Biochemist: The target is Gp11, with this sequence: MTEADLYPHLAHLAGGQVYPYVAPLLDGRPSVALPWVVFSLISSVSADVMGGQAESSVSVQIDVYAGTVTQARQIRQDAREAIMLLAPGSVSEMQDYIPENRCYRATLEFQVTV

The starting antibody Fv, numbered sequentially along each chain, is: VH: EVQLVESGGGLVQPGGSLRLSCAASGFTFGSLNVHWVRQAPGKGLEWVASIALRNGFTYYADSVKGRFTISADTSKNTAYLQMNSLRAEDTAVYYCARLTPEGYDGPEGYWGQGTLVTVSS VL: DIQMTQSPSSLSASVGDRVTITCRASQSISSYLAWYQQKPGKAPKLLIYSGSNLASGVPSRFSGSRSGTDFTLTISSLQPEDFATYYCQQGYYLPWTFGQGTKVEIK

Folding the sequences together gives this model.
Amino acid sequence: MTEADLYPHLAHLAGGQVYPYVAPLLDGRPSVALPWVVFSLISSVSADVMGGQAESSVSVQIDVYAGTVTQARQIRQDAREAIMLLAPGSVSEMQDYIPENRCYRATLEFQVTV
Amino acid sequence: EVQLVESGGGLVQPGGSLRLSCAASGFTFGSLNVHWVRQAPGKGLEWVASIALRNGFTYYADSVKGRFTISADTSKNTAYLQMNSLRAEDTAVYYCARLTPEGYDGPEGYWGQGTLVTVSS
Amino acid sequence: DIQMTQSPSSLSASVGDRVTITCRASQSISSYLAWYQQKPGKAPKLLIYSGSNLASGVPSRFSGSRSGTDFTLTISSLQPEDFATYYCQQGYYLPWTFGQGTKVEIK
């Protein structure tokens, strides 16, 4: 599974401001207005099986950045609903505040078997 | 003020090629998605291709995969559709469109006026 | 891809009639559905976004509603300028796909 494979599931989030790994930057700072979404393919773990049929697990992280924690949580909930068709496992959520960007972050992490 | 203008349509024989252009004015493409949508005479709208400009991801309808290539030059504020190995069933008006996921956003929900492509012997 | 099944394919109606057009998504698309109007020789024009919100400059006789994966465009009192073809479009999963269209004709 690649970034281009995942993007169609997420492309509707945050008014379409959805980016792999890093939001657009200008002079080292985000160049798009809140809210935006970043997604990352954190790891890929393959399990070899007898007969050459490999089963892979990919860890995905989705970070929502918004001006309020309420908006950040809502967009993360939309993301969680959007990825349900991938049959996600090990779903976890967290949130925090990013002082450098003066914004809230809501994070969704899950695993997909491919 | 905000406009999308398609160009490059015309008459071409089967197996031929054309390159369509979509020039934006009154706004900058930036990190937005650009879509090509076609409409055969008397038929409905058919999505053809999309490009996520900031990310460079491209997506194609099955009917055009391997034959069409969507691209963009952000310095020229222009998107392109390179159409190769054209077939009679590719005959349509081709629109470029800038859509949001909701189908809305003030000036950003615009469609061009379309450019006609005719593929005929 | 998400298939959008639009019905009816055409209908005949008189000025003043209430017209209802439906669009069904093959899977959940939340409220990410738009309605467009297209007149002959013209590009599509946005009418409804996010399932039920009226686009700027669109008359209030147009409305949209959702029930699960079923979406409805209603014209409460058809006007002469409303004879056109109408399309739904989902914006939930890329590629953003269209219904087959509904042609609204003068009876």

Structural biologist: All the structures and binding outcomes here are computed predictions, not measurements.

Biochemist: Is L:Y32Q+L:G91L+L:L94Y predicted to make a weaker binder? I use L: and H: for the light and heavy chains, and no prefix for the target.

Structural biologist: Originally L:Y32 rests against H12, L:G91 grazes it, and L:L94 lies on Y7 and P8, with a backbone-to-backbone hydrogen bond to P8. Yes, the prediction is far weaker binding, with no reliable pose. Tyrosine may crowd the L:94 site, or H12 may miss its aromatic neighbour, but the effects can't be separated.

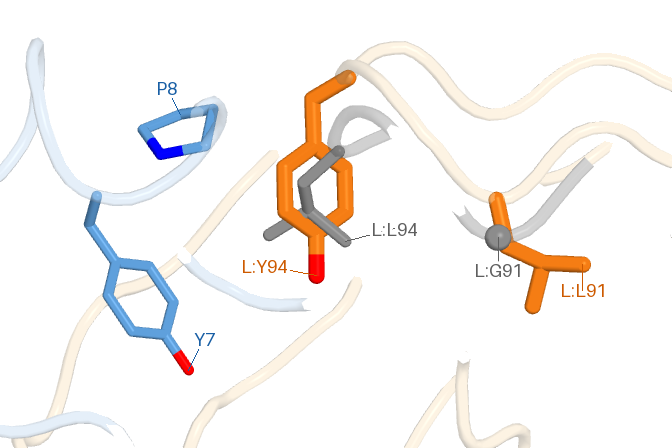
L:L94Y and L:G91L are overlaid on the parent pose near Y7 and P8, with old side chains gray, new ones orange and target residues blue. In every panel, a dashed line is a polar contact in that particular model; only those that persist from model to model count as bonds in the text.

Biochemist: What does H:F57M+L:Y92D+L:L94F do to binding?

Structural biologist: H:F57 covers E3, A4 and Y7. L:Y92 touches H12 and A82, its backbone hydrogen-bonding to H12, and L:L94 meets Y7 and P8. Predicted binding weakens sharply, and no convincing complex emerges. Removing two rings from these helical surfaces may cost packing, and L:94 again gains bulk.

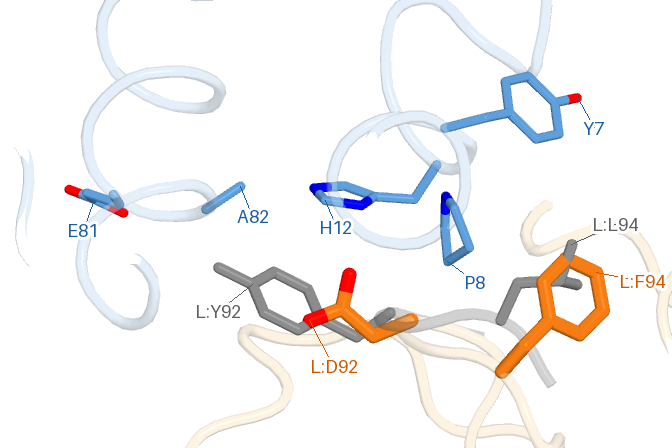
L:Y92D and L:L94F are overlaid on the parent pose near Y7, P8, H12 and A82.

Biochemist: Should L:G51A+L:G91L be avoided?

Structural biologist: L:G51, in CDR-L2, has no stable target contact, and L:G91, in CDR-L3, only brushes H12. No, the pair boosts predicted binding, and this mutant becomes the parent sequence. Contacts at both positions stay the same, so they don't explain the gain. Replacing flexible glycines might steady the loops.

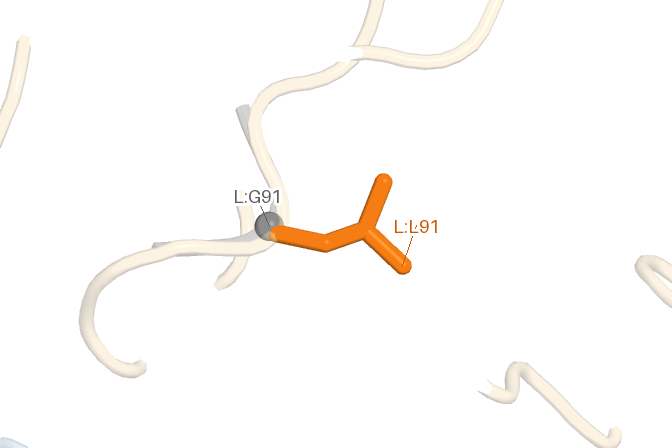
L:G91L is shown with no target residue close enough to draw.

Biochemist: Is H:G103R+L:Y32W+L:Y92F worth synthesizing if my goal is tighter predicted binding?

Structural biologist: H:G103 makes no lasting contact, while both tyrosines touch H12 and L:Y92 also meets A82. Yes, likely worth it: predicted binding improves, making this the new parent sequence.

L:W32 now spans H12 and D78, and L:F92 adds E81 to the tyrosine's contacts. Nearby, L:S30 gains a hydrogen bond to E81 and L:W96 settles against H12. Broader aromatic packing may be responsible, though I can't exclude a contribution from H:R103, which has no steady partner.

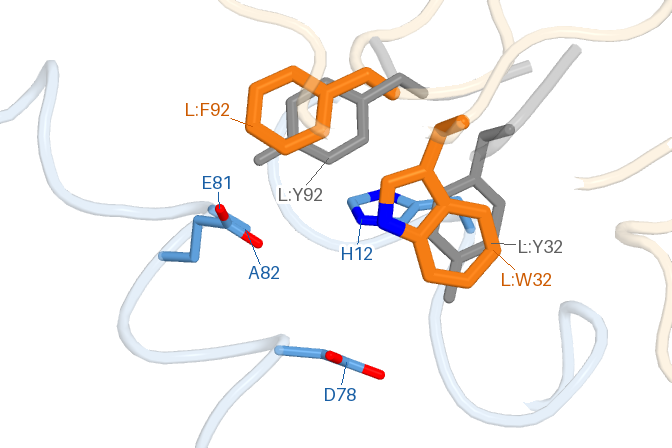
L:Y92F and L:Y32W appear with H12, D78, E81 and A82.

Biochemist: Tell me plainly whether H:S31T+H:R54K+H:T100S helps or harms.

Structural biologist: H:S31 touches Y19, H:R54 lies along Y19 and P24, and H:T100 skims G15. Neither, really: modelled binding is about equal, so the parent sequence stays. H:T31 extends to P24 and V32, H:K54 keeps arginine's contacts, and H:S100 hydrogen-bonds to the G15 backbone. These conservative changes seem tolerated, but extra contacts need not bring a net gain.

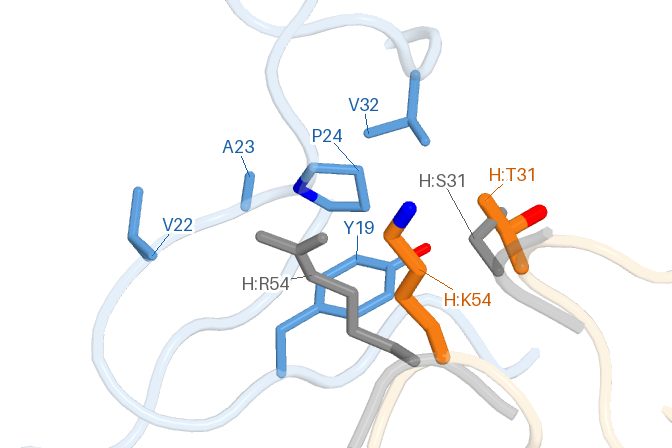
H:S31T and H:R54K appear with Y19, P24 and V32.

Biochemist: If H:F57A+H:Y59L+L:W96F were the only difference from the parent sequence, would modelled binding remain the same?

Structural biologist: H:F57 covers E3, A4, Y7 and P20. H:Y59 touches Y7 and P8 and hydrogen-bonds to the A4 backbone, while L:W96 meets A11 and H12. No, binding is predicted to fall steeply, leaving no dependable pose. All three side chains shrink, probably stripping packing from this helix, and leucine has no hydroxyl to offer A4.

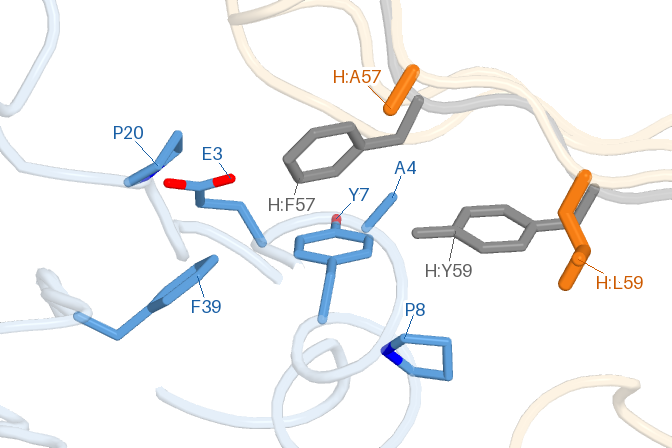
H:F57A and H:Y59L are overlaid on the parent pose near E3, A4, Y7 and P8.

Biochemist: I wonder whether H:Y104D+L:Y93E is expected to make a weaker binder.

Structural biologist: H:Y104 lightly touches A14 and G15, and L:Y93 rests on P8 and H9. Yes, much weaker in the prediction, with no trustworthy placement. Both rings give way to carboxylates, which may pack poorly and be costly to remove from water.

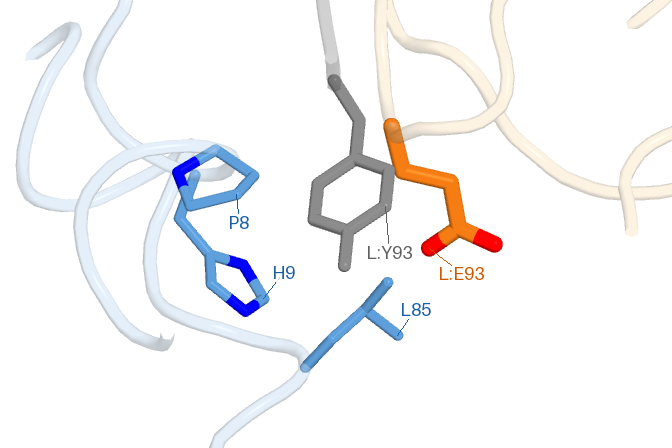
L:Y93E is overlaid on the parent pose near P8, H9 and L85.

Biochemist: What does H:R54L+H:R103K do to binding?

Structural biologist: H:R54 contacts Y19 and P24, while H:R103 has no regular partner. Nothing notable: predicted binding holds steady, and the parent sequence is kept. H:L54 preserves both contacts, suggesting that this site uses the hydrocarbon portion of arginine, lysine or leucine more than any charge. H:K103 forms a salt bridge with D78, without evident net benefit.

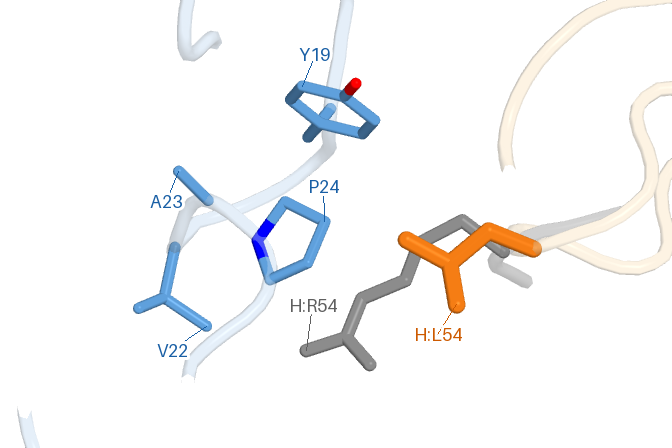
H:R54L appears with Y19, V22, A23 and P24.

Biochemist: Should H:Y59G+H:Y104F be avoided?

Structural biologist: H:Y59 engages Y7, P8 and the A4 backbone, whereas H:Y104 just grazes A14 and G15. Yes, computed binding drops heavily, and the pose is uncertain. Glycine removes both a packing ring and its hydroxyl, so I suspect H:Y59G most, though it isn't isolated.

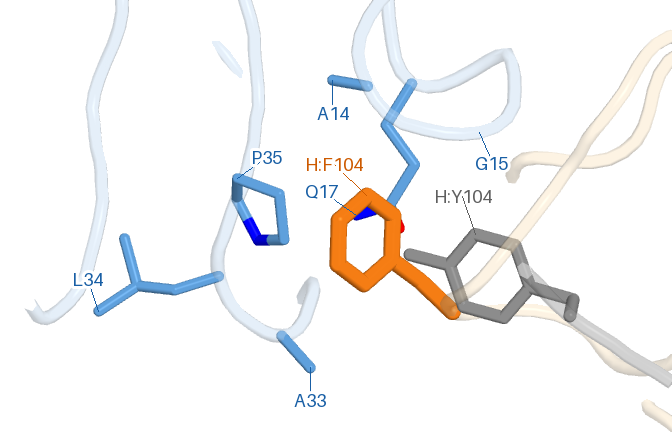
H:Y104F is overlaid on the parent pose near A14, G15 and Q17.

Biochemist: Is H:R103G+L:F92Y worth making if I want tighter computed binding?

Structural biologist: H:R103 lacks a persistent contact, and L:F92 sits against H12, E81 and A82. No, it is expected to bind worse. H:G103 has no steady partner either, while L:Y92 keeps H12 and A82 but trades packing against E81 for a hydrogen bond to its backbone. Both mutations restore starting residues while retaining L:W32, so L:F92, H:R103 or both apparently contribute.

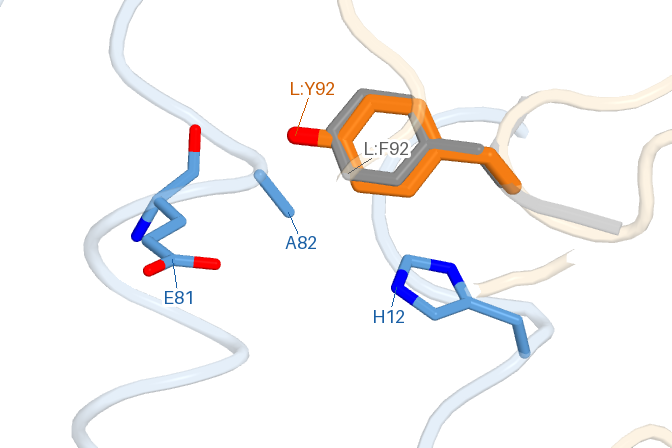
L:F92Y appears with H12, E81 and A82.

Biochemist: Plainly, does H:N55L+L:Y93T help or harm?

Structural biologist: H:N55 touches P20, and L:Y93 covers P8 and H9. It harms predicted binding greatly. H:L55 adds Y7 and L:T93 hydrogen-bonds to the P8 backbone, but the antibody shifts: H:S31 loses Y19, L:F92 loses E81 and L:W96 loses A11. The local gains seem to come at the expense of the wider fit.

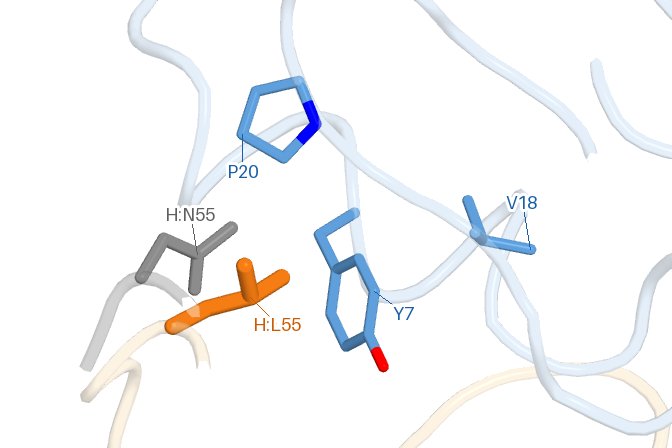
H:N55L appears with Y7, V18 and P20.

Biochemist: With L:F92R+L:L94F as the only difference, would predicted binding stay the same?

Structural biologist: L:F92 contacts H12, E81 and A82, and L:L94 fits against Y7 and P8. No, modelled binding decreases drastically, with no credible pose. Arginine may replace the ring poorly despite the nearby E81. An aromatic residue at L:94 again accompanies a large loss, suggesting limited room there.

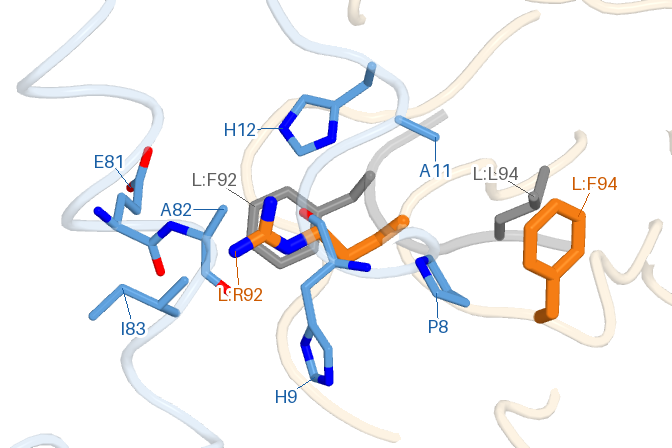
L:F92R and L:L94F are overlaid on the parent pose near P8, H12, E81 and A82.

Biochemist: Could you tell me whether H:R103Q+H:Y104H+L:Y93T is expected to weaken the binder?

Structural biologist: H:R103 has no fixed contact, H:Y104 brushes A14 and G15, and L:Y93 lies over P8 and H9. Yes, it is predicted to be far weaker. H:Q103 remains unengaged, H:H104 rests on G15, and L:T93 meets L85 instead. L:W32 gains a hydrogen bond to H12 and L:F92 reaches L85, but L:F92 loses its backbone bond to H12, H:P101 leaves H12, and H:S31 leaves Y19. Losing the L:Y93 ring may unsettle its neighbours.

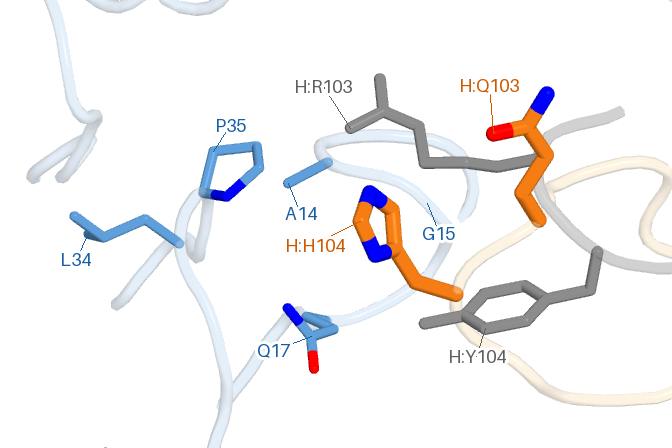
H:Y104H and H:R103Q appear near A14, G15 and Q17, with the parent overlaid on the new pose.

Biochemist: How does H:R103Y+L:Y93F affect binding?

Structural biologist: Again, H:R103 holds nothing steadily, and L:Y93 touches P8 and H9. Computed binding weakens severely, and no clear pose remains. The old contacts don't explain this, since phenylalanine keeps the ring. The L:Y93 hydroxyl may matter, or tyrosine at H:103 may disturb CDR-H3.

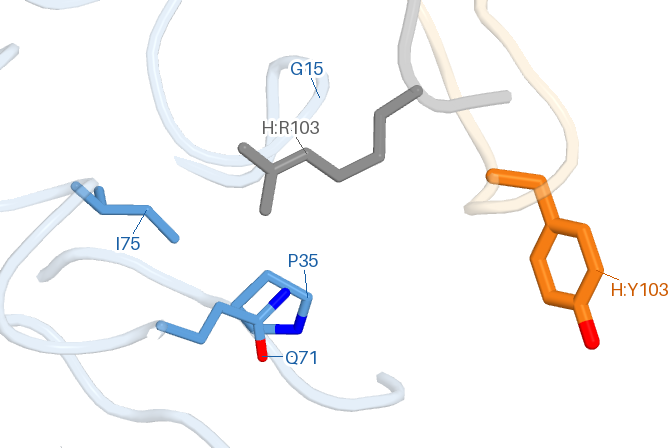
H:R103Y is overlaid on the parent pose near G15, P35, Q71 and I75.

Biochemist: Should I avoid H:A52M+H:Y104L+L:L91I?

Structural biologist: H:A52 sits against Y7, H:Y104 skims A14 and G15, and L:L91 grazes H12. Yes, predicted binding drops. H:M52 touches Y7 and Y19, H:L104 contacts Q71, and L:I91 still only brushes H12. H:P101 loses H12, so a rearranged CDR-H3 is one possible cause.

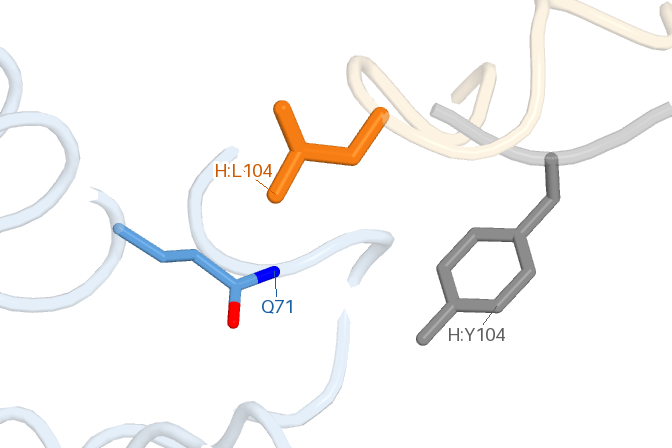
H:Y104L appears near Q71, with the parent overlaid on the new pose.

Biochemist: For tighter predicted binding, is H:N33W+L:Q27M+L:Y93G worth synthesizing?

Structural biologist: H:N33 hydrogen-bonds to Y7, L:Q27 just reaches L85, and L:Y93 covers P8 and H9. No, it is expected to bind far worse. H:W33 lies against Y7, P8 and A11 without that hydrogen bond, L:M27 rests on L85, and L:G93 only skims H9 and L85.

Other contacts form, including a hydrogen bond from H:R54 to Y19, but H:S31 loses Y19, H:N55 trades P20 for Y7, and L:F92 loses its backbone bond to H12. Adding bulk at one point on the helix while removing it at another probably upsets the fit.

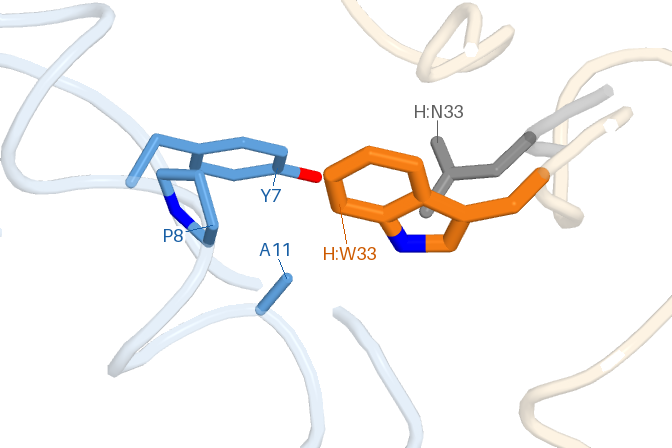
H:N33W appears near Y7, P8 and A11, with the parent overlaid on the new pose.

Biochemist: Which design is best overall?

Structural biologist: The one carrying L:G51A+L:G91L and H:G103R+L:Y32W+L:Y92F. It is predicted to bind far better than the start, with a confidently modelled interface. Its sequence is: VH: EVQLVESGGGLVQPGGSLRLSCAASGFTFGSLNVHWVRQAPGKGLEWVASIALRNGFTYYADSVKGRFTISADTSKNTAYLQMNSLRAEDTAVYYCARLTPERYDGPEGYWGQGTLVTVSS VL: DIQMTQSPSSLSASVGDRVTITCRASQSISSWLAWYQQKPGKAPKLLIYSASNLASGVPSRFSGSRSGTDFTLTISSLQPEDFATYYCQQLFYLPWTFGQGTKVEIK

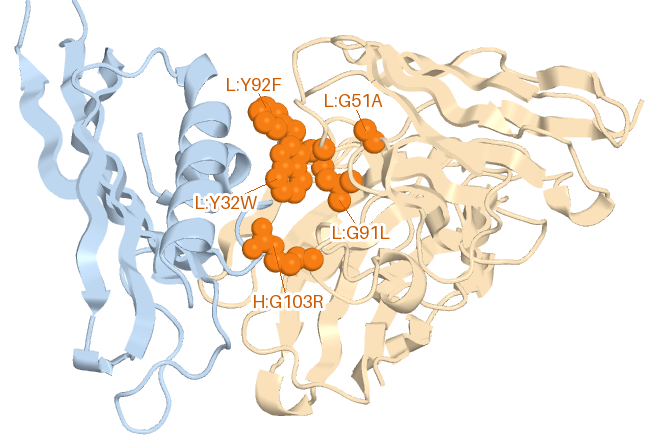
The final complex shows Gp11 in pale blue and the binder in pale orange, with side chains that differ from the start as orange spheres.

Biochemist: So what does this target want from a binder?

Structural biologist: The predictions favor aromatic packing along the helix bearing Y7 and P8, from H:F57, H:Y59 and L:Y93, with leucine at L:94 and hydrogen bonds from H:N33 and H:Y59. Around H12 and the helix bearing D78, E81 and A82, they favor L:W32, L:F92 and L:W96, supported by H:P101, L:S30 and the L:92 backbone bond to H12. They also favor keeping L:A51 and L:L91 together, while H:54 appears to accept either a long basic side chain or leucine against Y19 and P24.

They disfavor aromatics at L:94, charges at L:92, and replacing H:F57, H:Y59, L:Y93 or even the lightly engaged H:Y104. Those mutations all come in combinations, so each individual warning remains an inference.